# Editing a minibinder against an RES domain protein

The target is an RES domain-containing protein from Nitriliruptoria.

Target sequence: MRLYRVIAWRDGAGVDEPGHPLHVDVSRQGGGRADNPSHYEALYVSETPQGAVGEVFGDLAAWSAAMFVVPWLPEGGRALATFEADPPTEVLDLDDPHTLVAMNAKPTDVIGRDRERTRELALSVWMQGAWEGLRWWSWWRPAWRNQVLWRSVSDSPPWRFSLLSVEPLDLDHAAVRIAAHVLRRRLE

Starting 65-residue minibinder: MRRPMPVFEGLARLIDRARERRRALRLSVDDLREIIRAQYGDDAAASVDDDDLRFFARRLEEIEE

Modelled complex:
Amino acid sequence: MRLYRVIAWRDGAGVDEPGHPLHVDVSRQGGGRADNPSHYEALYVSETPQGAVGEVFGDLAAWSAAMFVVPWLPEGGRALATFEADPPTEVLDLDDPHTLVAMNAKPTDVIGRDRERTRELALSVWMQGAWEGLRWWSWWRPAWRNQVLWRSVSDSPPWRFSLLSVEPLDLDHAAVRIAAHVLRRRLE
Amino acid sequence: MRRPMPVFEGLARLIDRARERRRALRLSVDDLREIIRAQYGDDAAASVDDDDLRFFARRLEEIEE
């Protein structure tokens, strides 16, 4: 299965360095809906290229070339990473209403404004030890599906994903244009 | 963290039936709340968050026909 992530990319960055497509800075995690950095590193991915763009830029009302600049990463910029997971990721599908009912969970426990509740839900699934992560939907566009993939901070196996490509982003990139159209963002 | 809601189980079954028939349904949050009121009463309808109902409305609308 193909998975997508908009990243801060620097060509030539090593896997443990800022700017690598699979780099996760666990020290900066904690605010995300599924973040529990005392237990696991979280890698957020989207099931579509335009979904990945929406996750990073969706809170901007106007989209400009400046949004692809990463000031803290010299010689870097925003890029779209494409990964291959073979076999497909084994994630708990929270987009399935029956999964939520079986868990005694509400949709707002997954994507609501109360991030403490969304993190508690994610932690409860992590503690089961049966899943590589979660699948849910984008706040910006519910038809866009997302995954969070996790690995223990105490026993961090390599990510099993193959990197297929990294594409620098600009306003002419197809994923950017599709996301801007769907979200009705002005291109400046 | 919270008790099961028979309402959400009922809405999940509504999605199953609509998928089986391959029929997308364009129901608003208000439409779903009225269905809940009719099936489960006023208290049940009042207790369900709009964002929870929006989740079910989107799945009904997205059904492949």
């Amino acid at each position: 299965m193909r998975l997508y992530r908009v990243i801060a990319w620097r060509d030539g960055a090593g896997v443990d360095e800022p700017g690598h497509p699979l780099h996760v800075d666990v020290s900066r995690q904690g605010g995300g809906r599924a973040d529990n950095p005392s237990h696991y590193e979280a890698l957020y991915v989207s099931e579509t290229p335009q979904g990945a763009v929406g996750e990073v830029f969706g809170d901007l009302a106007a989209w400009s070339a400046a949004m692809f600049v990463v000031p803290w990463l010299p010689e870097g910029g925003r890029a779209l990473a494409t990964f291959e997971a073979d076999p497909p990721t084994e994630v708990l599908d929270l987009d399935d209403p029956h999964t939520l009912v079986a868990m005694n969970a509400k949709p707002t426990d997954v994507i609501g404004r109360d991030r403490e509740r969304t993190r508690e839900l994610a932690l409860s699934v992590w503690m089961q030890g049966a899943w590589e992560g979660l699948r849910w939907w984008s706040w910006w566009r519910p038809a866009w599906r997302n995954q969070v993939l996790w690995r223990s901070v105490s026993d961090s196996p390599p990510w099993r994903f193959s990197l297929l490509s990294v594409e620098p982003l600009d306003l002419d990139h197809a994923a950017v244009r599709i996301a801007a159209h769907v979200l009705r963002r002005r291109l400046e | 963290m919270r008790r099961p809601m028979p309402v959400f189980e009922g809405l999940a079954r509504l999605i199953d039936r609509a998928r089986e028939r391959r029929r997308a349904l364009r129901l608003s949050v208000d439409d779903l709340r009225e269905i809940i009121r009719a099936q489960y009463g006023d208290d049940a309808a009042a207790s369900v968050d709009d964002d929870d109902l929006r989740f079910f409305a989107r799945r009904l609308e997205e059904i492949e026909e």

The target's site combines nonpolar residues, including Pro97, Leu100, Val101, Pro107 and Trp137, with polar ones such as Asp95, His98, Asn104 and Thr108. All structures and outcomes here come from computational predictions of the interface, not from measurements.

Each mutant is built on and compared with the template, the best design so far. Residues are the binder's unless assigned to the target.

## Glutamate in place of Asp16

Problem: How does a longer acid in helix 1 fare?

Solution: It ranks better and becomes the template. Glu16 keeps aspartate's hydrogen bond and packing with target His98. The pose shifts, perhaps to accommodate the extra length, bringing Ile15 onto target Pro97 and Arg19 into a salt bridge with target Asp95.

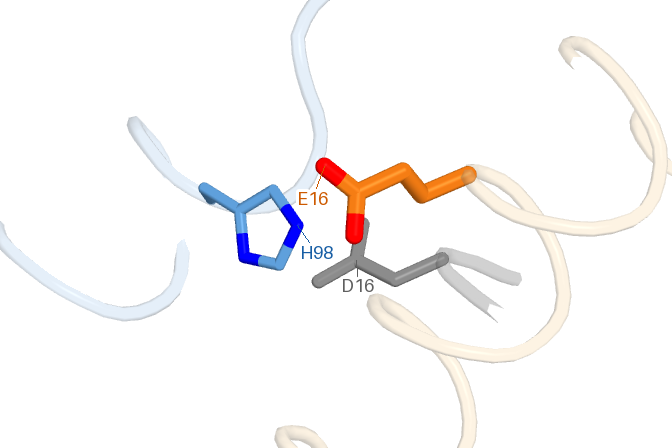
Glutamate (orange) in place of Asp16 (gray), with target His98 (blue). The close-ups each come from a single predicted structure, whose polar contacts are dashed; the text follows the consensus of the predictions, so the two can differ.

## Glutamine in place of Metract5, lysine in place of Arg19

Problem: What comes of a polar loop residue and a different base in helix 1?

Solution: The pair underperforms in silico. Position 5 only grazes target Asn104 either way, while Lys19 loses arginine's salt bridge and backbone hydrogen bond to target Asp95. That loss may matter, though neither edit is isolated.

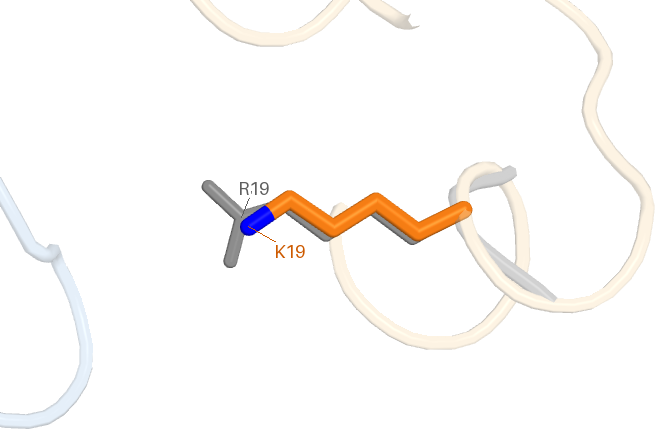
Lysine in place of Arg19, with the old binder laid onto the new pose.

## Glutamine in place of Leu25

Problem: Can this loop leucine turn polar?

Solution: The predicted loss is large. Leu25 has no stable target contact, yet the mutant cannot be placed reliably. Contacts do not explain this; leucine may support the binder's own fold.

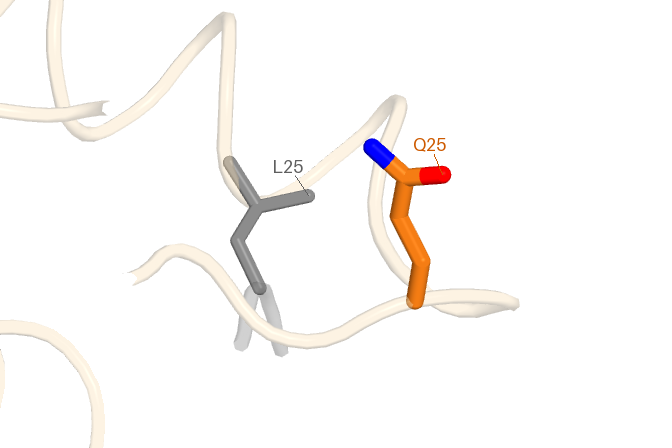
Glutamine in place of Leu25, laid onto the template's pose.

## Tryptophan in place of Ala12

Problem: What does a bulky aromatic do in helix 1?

Solution: It ranks far worse. Alanine rests on target Pro97, and tryptophan also reaches target Leu100. However, the binder moves, separating Ile15 from target Pro97 and Glu16 from target His98. The ring seems too large to fit without displacing its neighbours.

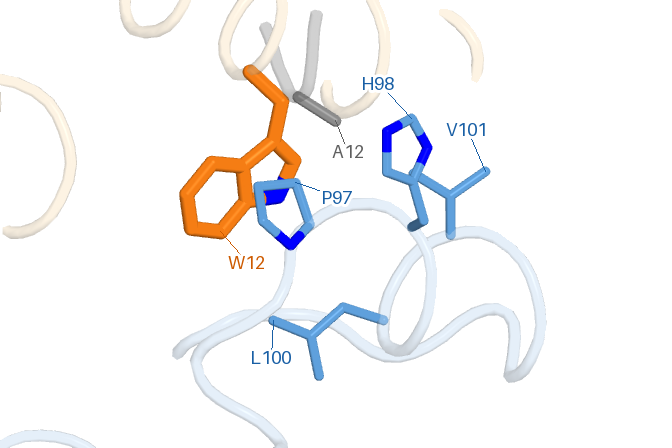
Tryptophan in place of Ala12, with target Pro97, His98, Leu100 and Val101.

## Methionine in place of Asp52

Problem: Can a nonpolar chain replace this helix 4 acid?

Solution: The edit is predicted to be strongly deleterious. Asp52 lies against target Lys106, Pro107 and Thr108, hydrogen-bonding to the threonine's backbone and side chain. Methionine cannot reproduce those bonds, which may explain why no dependable pose emerges.

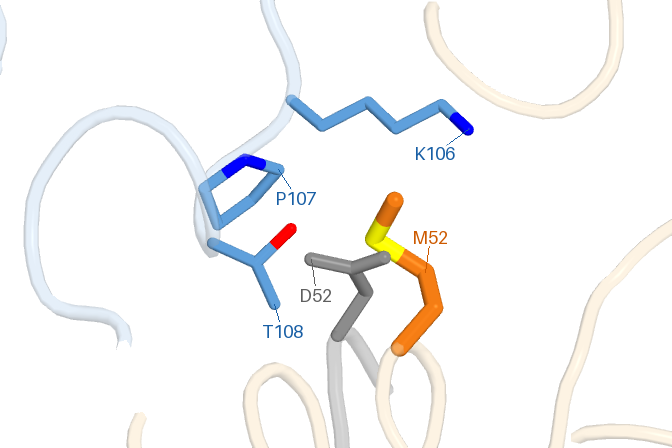
Methionine in place of Asp52, with target Lys106, Pro107 and Thr108.

## Glutamate in place of Ala12, lysine in place of Glu62

Problem: What follows from adding a charge in helix 1 and reversing one in helix 4?

Solution: A large predicted loss follows, and the pose is uncertain. Glu12 would put a charge where alanine meets target Pro97, and Lys62 would forfeit a salt bridge with target Arg141. Either could be responsible.

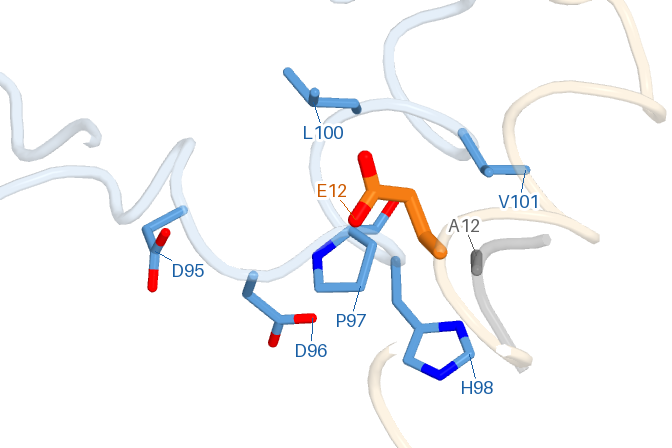
Glutamate in place of Ala12, laid onto the template's pose, with target Asp95, Asp96, Pro97, His98, Leu100 and Val101.

## Tyrosine in place of Arg59

Problem: How does a ring compare with this helix 4 base?

Solution: It underperforms badly in silico. Arg59 pairs with target Asp95 and leans on target Trp137 and Pro142, whereas tyrosine meets only target Pro97. Arg19 also leaves target Asp95 as the pose shifts, so the new packing probably fails to repay the lost salt bridges.

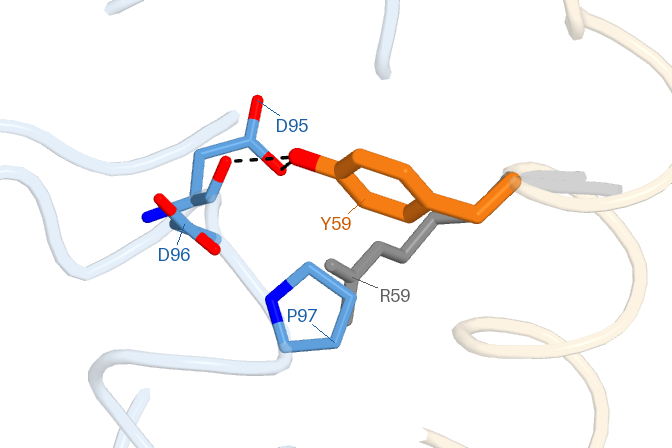
Tyrosine in place of Arg59, with target Asp95, Asp96 and Pro97 and the old binder laid onto the new pose.

## Leucine in place of Pro4, valine in place of Phe55

Problem: What happens with a loop proline removed and a smaller hydrophobe in helix 4?

Solution: The pair is predicted to be neutral, so the template stays. Leu4 loses proline's contact with target Asn104, which Met5 picks up. Val55 keeps target Pro107 and Ile111 but trades target Thr108 and Trp139 for Trp137. These exchanges may cancel out.

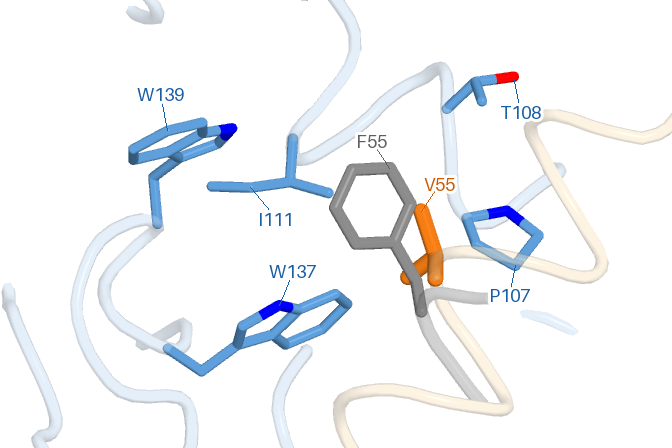
Valine in place of Phe55, with target Pro107, Thr108, Ile111, Trp137 and Trp139.

## Aspartate in place of Arg13, tryptophan in place of Arg58

Problem: What if helices 1 and 4 each exchange an arginine?

Solution: The mutant ranks about the same and is not kept. Asp13 hydrogen-bonds to target His98, which arginine only brushes. Trp58 still covers target Pro142 but drops the hydrogen bonds to the backbone of target Trp139 and Trp140, possibly offsetting that gain.

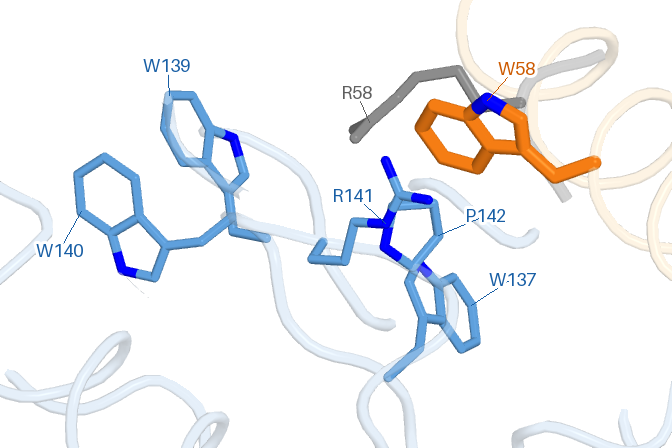
Tryptophan in place of Arg58, with target Trp137, Trp139, Trp140, Arg141 and Pro142.

## Glycine in place of Ala12, lysine in place of Arg19

Problem: How do two smaller residues in helix 1 fare?

Solution: They are predicted to diminish binding greatly. Gly12 loses alanine's contact with target Pro97, and Lys19 loses arginine's hold on target Asp95. Glycine may also loosen the helix, but the two effects cannot be separated.

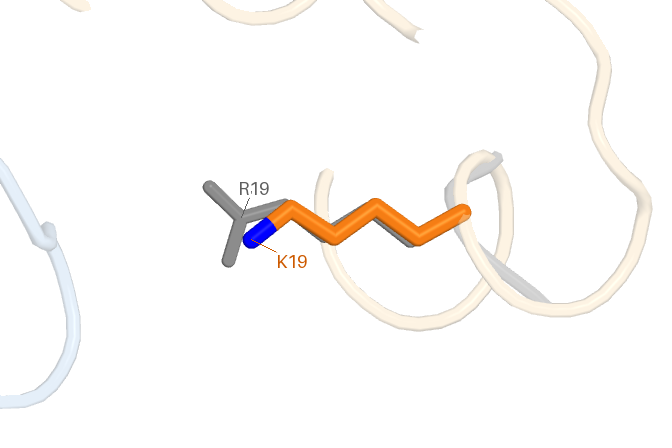
Lysine in place of Arg19, with the old binder superimposed on the new pose.

## Histidine in place of Phe56, alanine in place of Glu64

Problem: What do a polar ring in helix 4 and a trimmed loop residue do?

Solution: They rank far worse, with no trustworthy pose. Phe56 sits against target Pro107, while Glu64 has no lasting target contact. Losing the nonpolar ring is therefore the likelier cause, though it is not tested alone.

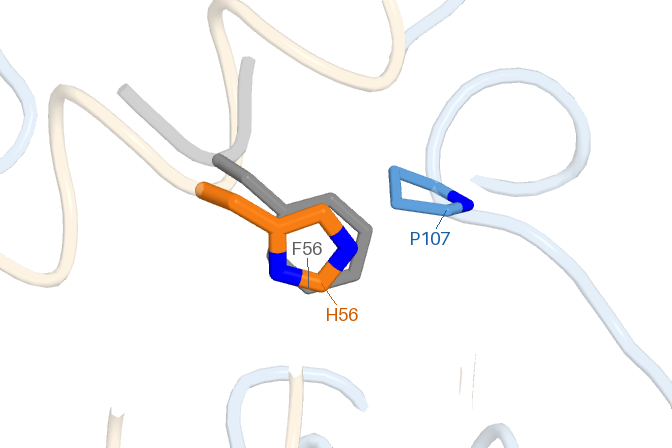
Histidine in place of Phe56, with target Pro107.

## Glutamine in place of Asp51

Problem: Does a longer, neutral side chain suit this helix 4 position?

Solution: The result is a predicted loss. Glutamine settles against target Thr108, which aspartate hardly reaches. But the pose shifts, costing Glu16 its packing on target His98 and Arg19 its bonds to target Asp95, which may outweigh the new contact.

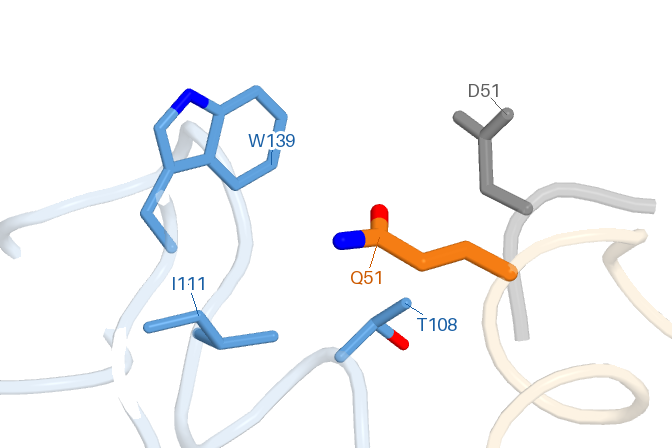
Glutamine in place of Asp51, with target Thr108, Ile111 and Trp139.

## Arginine in place of Glu16

Problem: What does reversing this helix 1 charge do?

Solution: It is predicted to be deleterious. Arg16 still touches target His98 but lacks glutamate's hydrogen bond, and Arg19 parts from target Asp95. An acid, able to accept a hydrogen bond, appears to suit this histidine better.

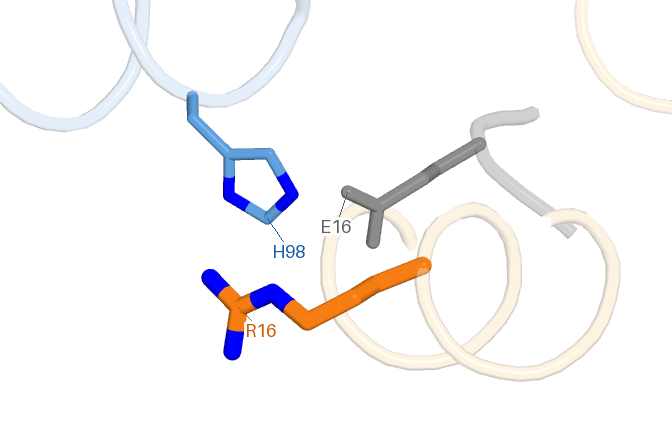
Arginine in place of Glu16, with target His98.

## Leucine in place of Ala12

Problem: How does a medium-sized hydrophobe fare in helix 1?

Solution: It outperforms the template in silico and replaces it. Leu12 extends alanine's contact with target Pro97 to target His98 and Val101. In the shifted pose, Met5 and the Arg3 backbone engage target Asn104, although Arg19 leaves target Asp95. Leucine plausibly fills space that alanine leaves empty and tryptophan overfills.

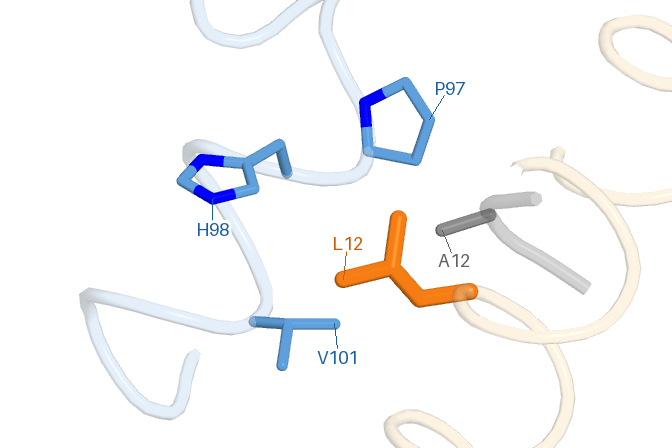
Leucine in place of Ala12, with target Pro97, His98 and Val101.

## Aspartate in place of Glu16, phenylalanine in place of Arg59

Problem: What comes of a shorter acid in helix 1 and a nonpolar ring in helix 4?

Solution: The predicted gain is large, and both edits are kept. Asp16 hydrogen-bonds to target His98, which Glu16 only skims in this template. Phe59 gives up arginine's salt bridge but packs against target Asp95 and Pro97, and removes a positive charge near target Arg145. Neither edit can be credited alone. The contrast with tyrosine could reflect its hydroxyl, the different template or the accompanying edit.

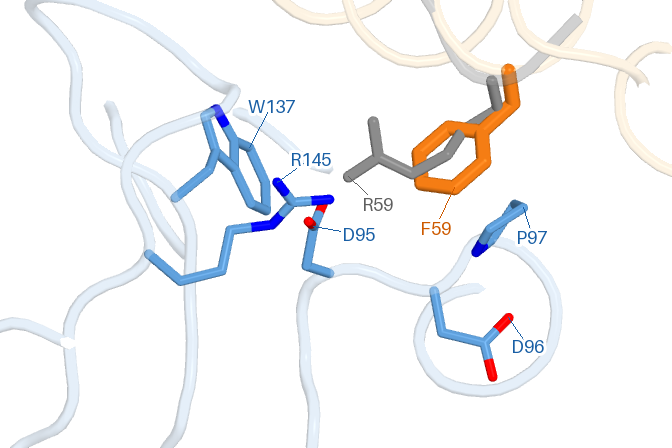
Phenylalanine in place of Arg59, with target Asp95, Asp96, Pro97, Trp137 and Arg145.

## What the target wants

That last mutant is the best overall and ranks far better than the start. It carries leucine in place of Ala12 and phenylalanine in place of Arg59, with Asp16 restored.

Final sequence: MRRPMPVFEGLLRLIDRARERRRALRLSVDDLREIIRAQYGDDAAASVDDDDLRFFARFLEEIEE

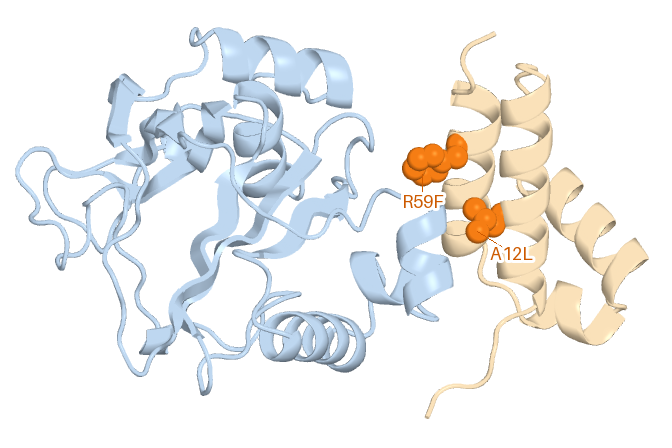
The final complex, with the target pale blue, the binder pale orange and side chains that differ from the start as orange spheres.

In helix 1, the predictions favor a medium hydrophobe at position 12, against target Pro97, His98 and Val101, and an acid at 16 for target His98. The preferred acid's length may depend on the pose.

In helix 4, they favor Asp52 hydrogen-bonding to target Thr108, and nonpolar side chains at 55, 56 and 59 over target Pro97 and Pro107. Valine appears tolerated at 55, while Phe59 is supported only alongside Leu12 and Asp16.

They disfavor tryptophan at 12, arginine at 16, glutamine at 25 or 51, methionine at 52 and, in the template tested, tyrosine at 59. Paired edits also caution against glycine or glutamate at 12, lysine at 19 or 62, and histidine at 56. A new contact is best judged together with the contacts it displaces.